Nanobody design against a Spiroplasma surface protein

The target was a BspA family leucine-rich repeat surface protein from an unclassified Spiroplasma, possibly just one domain of it.

Target sequence: MSKTNVYQKIVLKRVAIPDLSKWNVEKVIDMRSMFAGAEKFNQDLSDWDTSNVKDMNFMFYDAKKFNQDLSVWKVEKVIEYIDFFWNSGVTDIKKMPKFNN

Starting nanobody (VHH) sequence: QVQLQESGGGLVQAGGSLRLSCAASERTLSKYAIGWFRQAPGREREFLAQINWSYGMTYYAESVKDRTTISRDNAKNTVYLEMNNLNADDTGIYFCAARSPRGISTPDDYAYWGQGTQVTVSS

A model of the two together, with the target as the first chain:
Amino acid sequence: MSKTNVYQKIVLKRVAIPDLSKWNVEKVIDMRSMFAGAEKFNQDLSDWDTSNVKDMNFMFYDAKKFNQDLSVWKVEKVIEYIDFFWNSGVTDIKKMPKFNN
Amino acid sequence: QVQLQESGGGLVQAGGSLRLSCAASERTLSKYAIGWFRQAPGREREFLAQINWSYGMTYYAESVKDRTTISRDNAKNTVYLEMNNLNADDTGIYFCAARSPRGISTPDDYAYWGQGTQVTVSS
Repeated sequence: MSKTNVYQKIVLKRVAIPDLSKWNVEKVIDMRSMFAGAEKFNQDLSDWDTSNVKDMNFMFYDAKKFNQDLSVWKVEKVIEYIDFFWNSGVTDIKKMPKFNN
Repeated sequence: QVQLQESGGGLVQAGGSLRLSCAASERTLSKYAIGWFRQAPGREREFLAQINWSYGMTYYAESVKDRTTISRDNAKNTVYLEMNNLNADDTGIYFCAARSPRGISTPDDYAYWGQGTQVTVSS
């Protein structure tokens, strides 16, 4: 099975993009690449409970229009966040989740 | 810190291809994203492509994506740039560079640079 990310699976099936802000993600551990390449995505995800996530590598990689403030995310368990905002719409480092070193 | 050495430049015919190598020091590239840039005479340095070493994630500048491939060889600690269908506008000095992938990441974050290799495209 392809390891296509969640956003790509929605687009490939030609499903209308739902309001993701209401999704319950409290038990999610792995968000690697979830919105990588999501060129038009810009929903406010600040209310997501990310407290159990361990991997955010490439989460918004090349998400060109994404520009939301994620500084309130609970990321104490995140150990991987490579290129989290690479080439996204976010240019203000204050919007970055407060990742541990 | 990482030390980088480019090779594979030289004279190439228009319509031809180039294959450049970027060899890193004995220290591993696993902590870096590696990019290729070029600088034509009198112009600003232009980002071409990048690869995250550990994960193989690639990104290409729109202007060259249709004819460019970046790749890596773990055994040789080397990153390659291939570009096809060359023309005179591709003449310039080609640089490889490395950056940490953990900040706000843009092409301006590349901190470690090779010396460059000249590519000249002739008719």

Residues are numbered sequentially along each chain, not by an antibody convention. The site lay mostly in loops, where the target offered aromatic side chains (Phe58, Tyr61, Trp86) alongside acidic ones (Asp62, Glu80, Asp83), and the binder met it with CDR2 and CDR3. Nothing was measured in an assay; all structures and effects on binding were computed predictions.

1. The first round changed the starting sequence by Ser54Lys, at a CDR2 position with no stable target contact. The variant's predicted binding was stronger than that of the parent sequence. Lys54 formed a salt bridge with target Glu80, and the backbones of binder Gly103 and Ser105 gained hydrogen bonds to target Phe85 and Trp86, respectively. The long, positive side chain probably reached an acid that serine could not. This variant became the parent sequence.

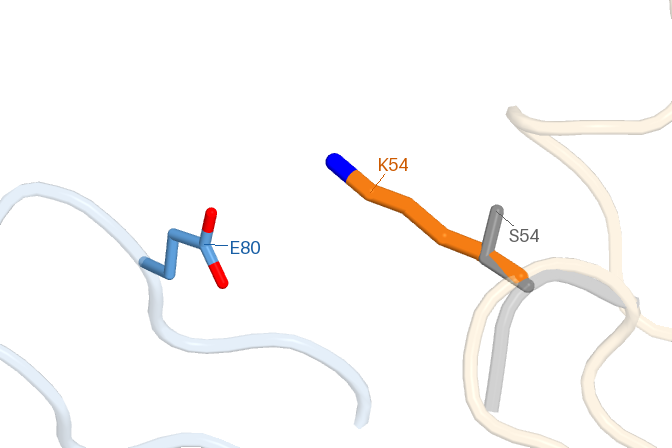
Ser54Lys beside target Glu80, with the old side chain in gray, the new one in orange and the target residue in blue. In every panel, a dashed line is a polar contact in that particular model; the description keeps to bonds found in a majority of the models.

2. Arg102Pro and Ser105Gly came together in CDR3. Arg102 had only grazed target Tyr81, Asp83 and Asn101, while the Ser105 backbone had bonded to target Trp86. I'd call the pair a heavy loser for predicted binding, and it was dropped. No reliable binding arrangement emerged. Proline restricts a backbone and glycine loosens it, so either might have disturbed the loop.

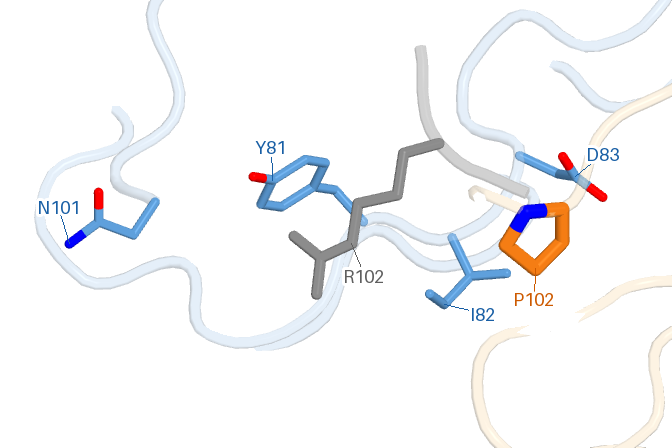
Arg102Pro laid onto the parent's pose, near target Tyr81, Ile82, Asp83 and Asn101.

3. Tyr59Met in CDR2 was paired with Pro101Val in CDR3. Tyr59 had rested against target Tyr61, Asp62 and Trp86, and Pro101 against target Ile82. The pair was annotated as affinity-reducing in the prediction and was not kept. Met59 retained the same neighbours, and Val101 added packing and a backbone hydrogen bond with target Asp83, but the backbone bonds from binder Gly103 and Ser105 disappeared. Losing the flat ring at 59 may have contributed.

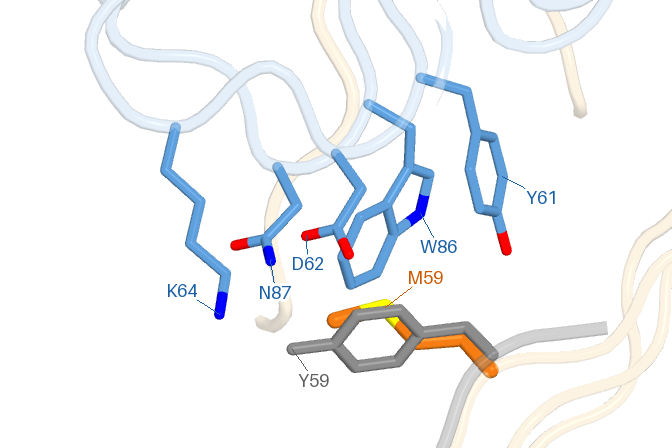
Tyr59Met among target Tyr61, Asp62 and Trp86.

4. This round combined Gln50Leu and Pro101His. Gln50, in CDR2, had hydrogen-bonded to target Tyr61 and leaned on Trp86; Pro101 had touched target Ile82. Predicted affinity afterwards was greatly reduced, and the parent sequence stood. The variant could not be placed with confidence. Leucine cannot make glutamine's side-chain hydrogen bond, and histidine might have crowded the loop, but their effects were not separated.

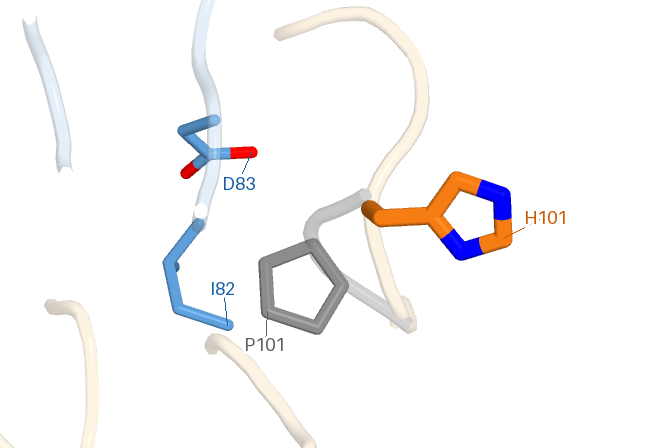
Pro101His superimposed on the parent's pose, beside target Ile82 and Asp83.

5. Next came Tyr55Ile and Arg99Lys. In CDR2, Tyr55 had contacted target Arg32, Asn57, Phe58 and Ile82, with hydrogen bonds to Asn57 and Glu80. In CDR3, Arg99 had formed a salt bridge with target Asp83. Modelled binding was far weaker than that of the parent sequence, which was retained. The resulting geometry was uncertain. Isoleucine lacks tyrosine's ring and hydroxyl, and lysine keeps arginine's charge without its broad hydrogen-bonding group; either difference could have mattered.

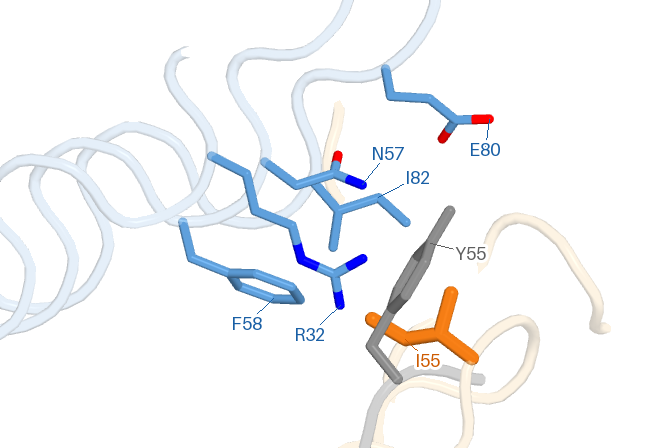
Tyr55Ile with target Arg32, Asn57, Phe58, Glu80 and Ile82.

6. Tyr59Trp and Pro101Ile replaced the ring lying against target Tyr61, Asp62 and Trp86 and the proline next to target Ile82. I'd call the pair about neutral for predicted binding, and it was not carried forward. Both new residues kept those neighbours, Trp59 added a hydrogen bond to target Asp62, and binder Phe47 reached target Trp86. These gains may have been offset by the loss of bonds from binder Tyr55 to target Asn57 and from binder Ser105 to target Trp86.

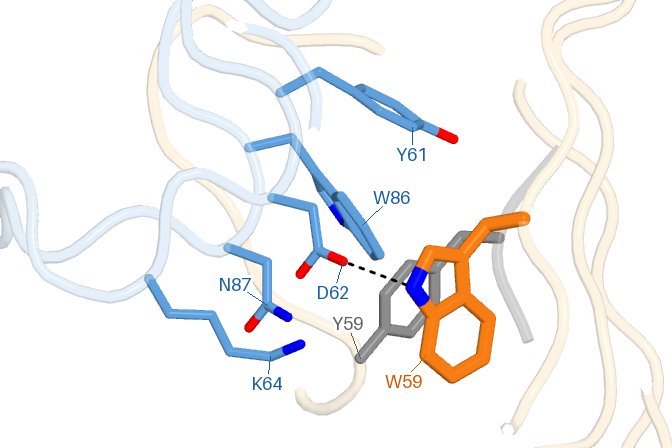
Tyr59Trp near target Tyr61, Asp62 and Trp86.

7. Pro107Arg changed a CDR3 residue that had sat against target Trp86. Its computed annotation was roughly affinity-neutral, leaving the parent sequence in place. Arg107 found no lasting partner, and binder Gly103 and Ser105 lost their backbone bonds to the target. Apparently neither those bonds nor the proline's contact was essential.

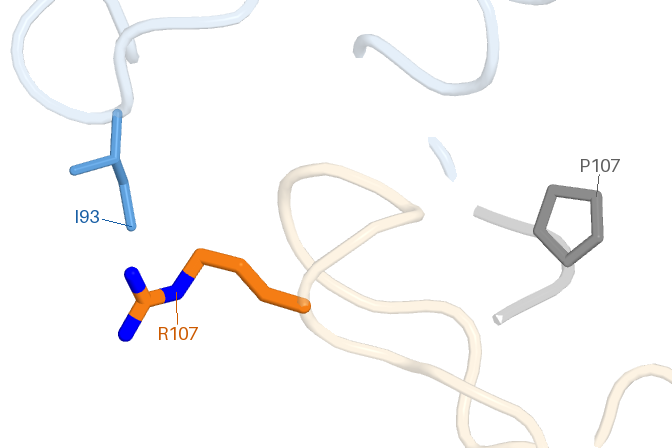
Pro107Arg near target Ile93, with the old binder laid onto the new pose.

8. Met57Leu altered a CDR2 side chain lying across target Phe58 and Tyr61. Predicted affinity was reduced, so methionine stayed. Leu57 touched the same rings, although binder Gly103 lost its bond to target Phe85. That bond had also vanished in round 7 without evident cost, so the contacts explained little. Perhaps flexible, unbranched methionine fitted the rings more closely.

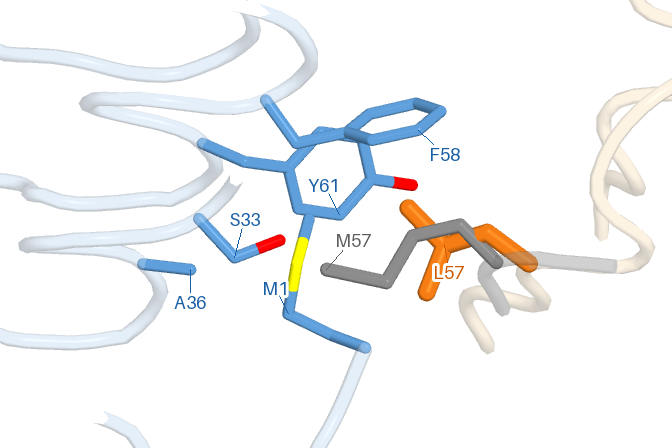
Met57Leu with target residues including Phe58 and Tyr61.

9. Tyr55Asn was combined with Gly103Leu. Tyr55 had covered the patch around target Asn57 and Phe58, while Gly103 in CDR3 had shared a backbone hydrogen bond with target Phe85. This variant's predicted binding was much weaker than that of the parent sequence, and it was discarded. There was no dependable structure to inspect. Asparagine may have been too small to replace the ring, or leucine may have strained the loop.

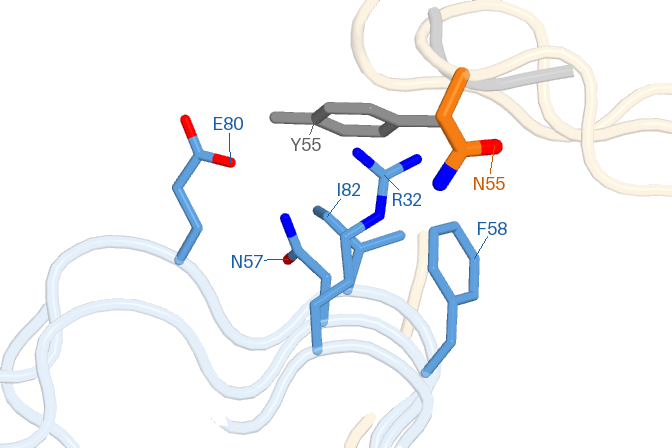
Tyr55Asn laid onto the parent's pose, near target Arg32, Asn57, Phe58 and Glu80.

10. Tyr59Leu, on its own, replaced the ring that touched target Tyr61, Asp62 and Trp86. I'd call it a loser for modelled binding, and tyrosine was kept. Leu59 had the same neighbours, and binder Arg102 gained backbone bonds to target Asp83, but the binder lost its Lys54 salt bridge and hydrogen bonds from Tyr55 and Ser105. A branched aliphatic group probably seated the binder differently than a flat ring did.

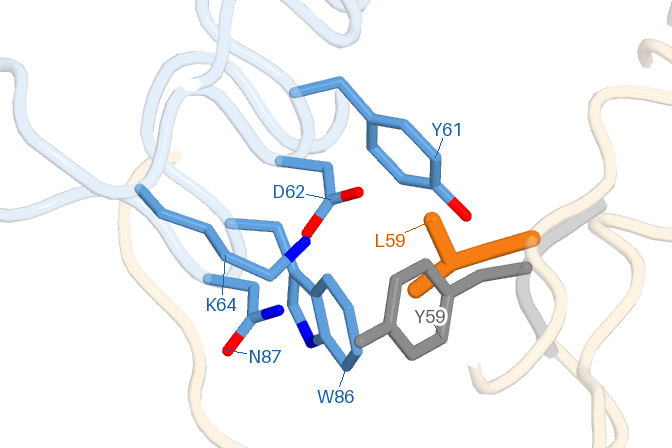
Tyr59Leu beside target Tyr61, Asp62 and Trp86.

11. Arg99Tyr and Pro101Gly changed the binder's salt-bridge partner for target Asp83 and a contact with target Ile82. The prediction marked them as strongly affinity-reducing, and neither was kept. The binder's placement was unresolved. Tyrosine cannot supply the positive charge, and glycine may have made CDR3 too flexible, but neither could be blamed alone.

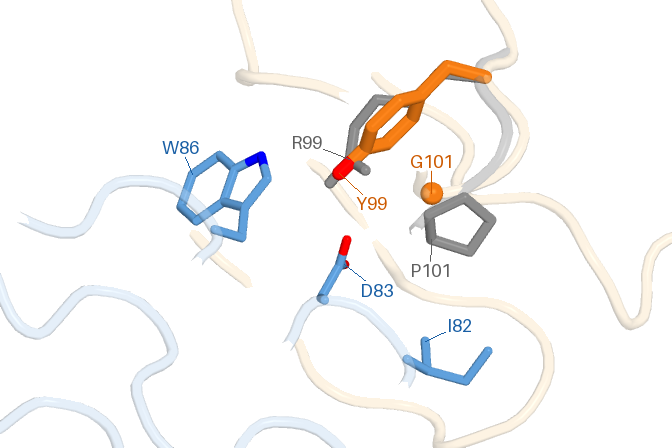
Arg99Tyr and Pro101Gly overlaid on the parent's pose, with target Ile82, Asp83 and Trp86.

12. Arg102Gly removed a side chain from a residue that had brushed target Tyr81, Asp83 and Asn101. Computed affinity fell sharply, and arginine stayed. No trustworthy complex was obtained, and such light contacts did not explain so large an effect. Together with round 2, this suggested that arginine helped shape CDR3 or supplied useful charge near an acidic surface.

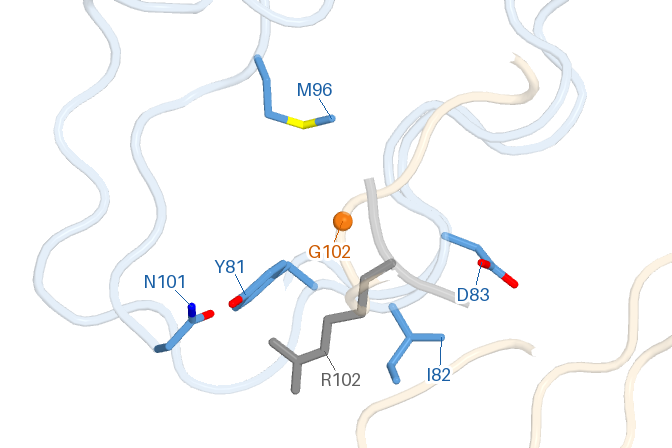
Arg102Gly near target Tyr81, Asp83 and Asn101.

13. Tyr59His came with Gly103Met. Tyr59 had met target Tyr61, Asp62 and Trp86, and Gly103 had bonded to the backbone of target Phe85. Predicted binding was on par with that of the parent sequence, which remained in use. His59 touched both target rings and hydrogen-bonded to Asp62 and Asn87, while Met103 reached target Tyr81, Met96 and Phe99. CDR3 gained further hydrogen bonds, but the binder's Lys54 salt bridge and its Ser105 bond to target Trp86 were lost. The gains and losses may have cancelled.

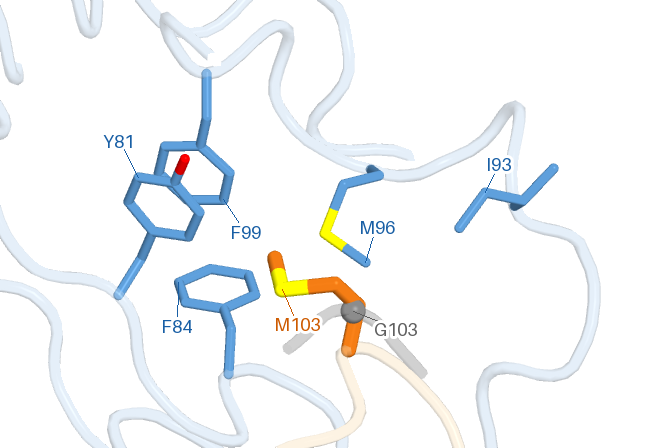
Gly103Met among target Tyr81, Phe84, Ile93, Met96 and Phe99.

14. Tyr55Lys alone replaced the residue that had contacted target Arg32, Phe58 and Ile82 and bonded to Asn57 and Glu80. I'd call it a loser for predicted binding, and it was set aside. Its new contacts could not be established. Although target Glu80 was nearby, a positive charge apparently could not substitute for the ring and hydroxyl, and target Arg32 might have repelled it.

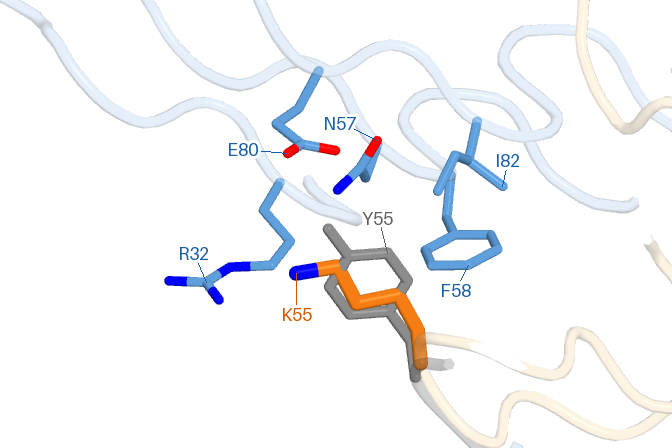
Tyr55Lys with target Arg32, Asn57, Phe58, Glu80 and Ile82.

15. Tyr55His and Arg99Ile changed the binder's ring against target Phe58 and its salt bridge to target Asp83. The computed annotation was strongly affinity-reducing, so the parent sequence stood. The model offered no convincing orientation. Histidine's smaller ring might have covered the patch poorly, and isoleucine could not pair with the acid.

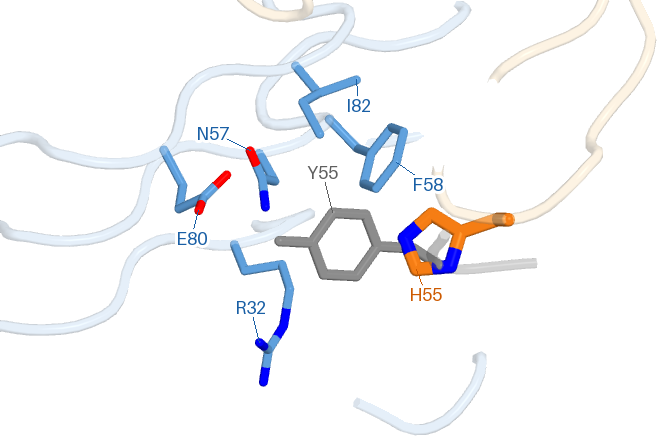
Tyr55His near target Arg32, Asn57, Phe58 and Glu80.

16. Tyr59Lys put a positive side chain where the ring had lain against target Tyr61, Asp62 and Trp86. Expected affinity was reduced, and the change was dropped. Lys59 formed a salt bridge with target Asp62 and still touched Trp86, but it lost Tyr61 and approached the like charge of target Lys64. Binder Ser105 also lost its bond to target Trp86. Repulsion and lost ring packing probably outweighed the new bridge.

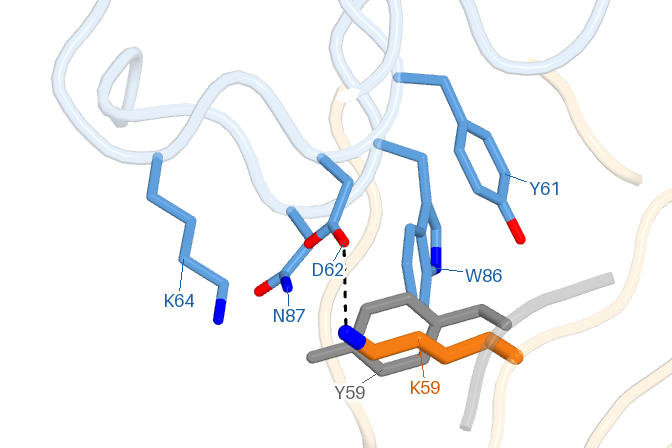
Tyr59Lys among target Tyr61, Asp62, Lys64 and Trp86.

17. Pro101Thr and Pro107Arg replaced CDR3 prolines that had touched target Ile82 and Trp86, respectively. Predicted binding was stronger than that of the parent sequence, and both changes were carried forward. Thr101 lay against target Ile82 and Asp83 and made a backbone hydrogen bond with Asp83, while Arg107 only skimmed target Trp86. Binder Lys54 gained contact with target Ile82, though binder Tyr55, Gly103 and Ser105 each lost a hydrogen bond. Since Pro107Arg alone had been neutral, the benefit probably came from Thr101 or from the combination. Threonine has the backbone NH that proline lacks, but valine had made the same contacts in the losing pair of round 3, so these did not guarantee a gain.

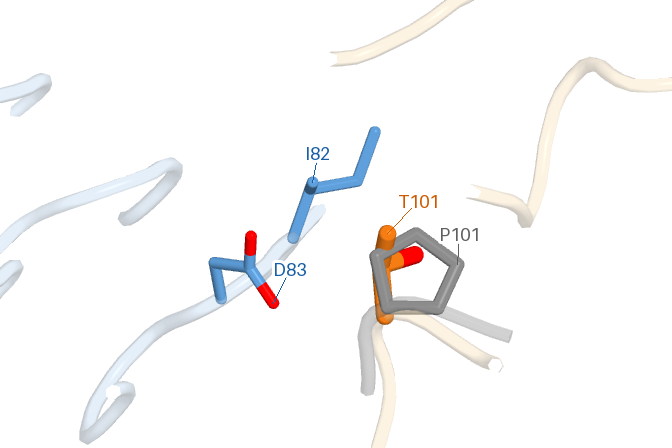
Pro101Thr beside target Ile82 and Asp83.

18. Ser100Tyr and Ala111Asp both fell in CDR3. Ser100 had made only glancing contact with target Asp83, and Ala111 had no regular partner on the target. I'd call the pair a winner for predicted binding, and it was kept. Neither new side chain held a target contact. Elsewhere, the binder's Thr106 backbone bonded to target Trp86 and its Arg107 settled against that ring, while its Tyr55 lost the bond to target Glu80. An indirect effect on loop shape was plausible, but neither change could be credited separately.

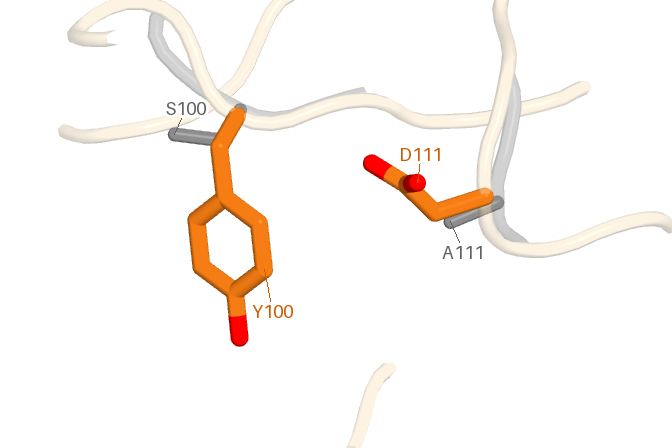
Ser100Tyr and Ala111Asp, with no target residue close enough to be drawn.

The best design came from round 18 and carried Ser54Lys, Ser100Tyr, Pro101Thr, Pro107Arg and Ala111Asp. Its predicted binding was far better than that of the starting nanobody, and its interface was modelled with confidence.

Final sequence: QVQLQESGGGLVQAGGSLRLSCAASERTLSKYAIGWFRQAPGREREFLAQINWKYGMTYYAESVKDRTTISRDNAKNTVYLEMNNLNADDTGIYFCAARYTRGISTRDDYDYWGQGTQVTVSS

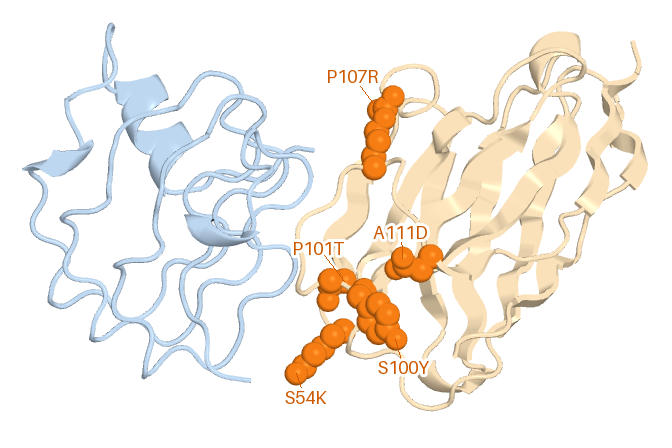
The whole final complex, with the target in pale blue, the binder in pale orange and the side chains that differ from the start as orange spheres.

Overall, the predictions favored a binder that covered the target's aromatic residues and paired with its acids. In CDR2, that meant lysine at 54 for target Glu80, tyrosine at 55 against target Arg32 and Phe58, and methionine rather than leucine at 57. Position 59 preferred an aromatic ring against target Tyr61 and Trp86, with tryptophan and histidine tolerated in paired changes. Gln50 supplied a hydrogen bond to target Tyr61 and Arg99 a salt bridge to target Asp83; every variant replacing either fared far worse, although neither was changed alone.

Along the rest of CDR3, the predictions favored keeping Arg102 and adding Thr101 with Arg107, then Tyr100 with Asp111. Ile104, never varied, covered a hydrophobic patch including target Phe85, Ile93 and Met96, while the binder backbone at 101, 105 and 106 bonded to target Asp83, Asn87 and Trp86. The predictions argued against glycine at 102, non-aromatic side chains at 55 or 59, and trading either of those rings for a positive charge simply because an acid lay nearby.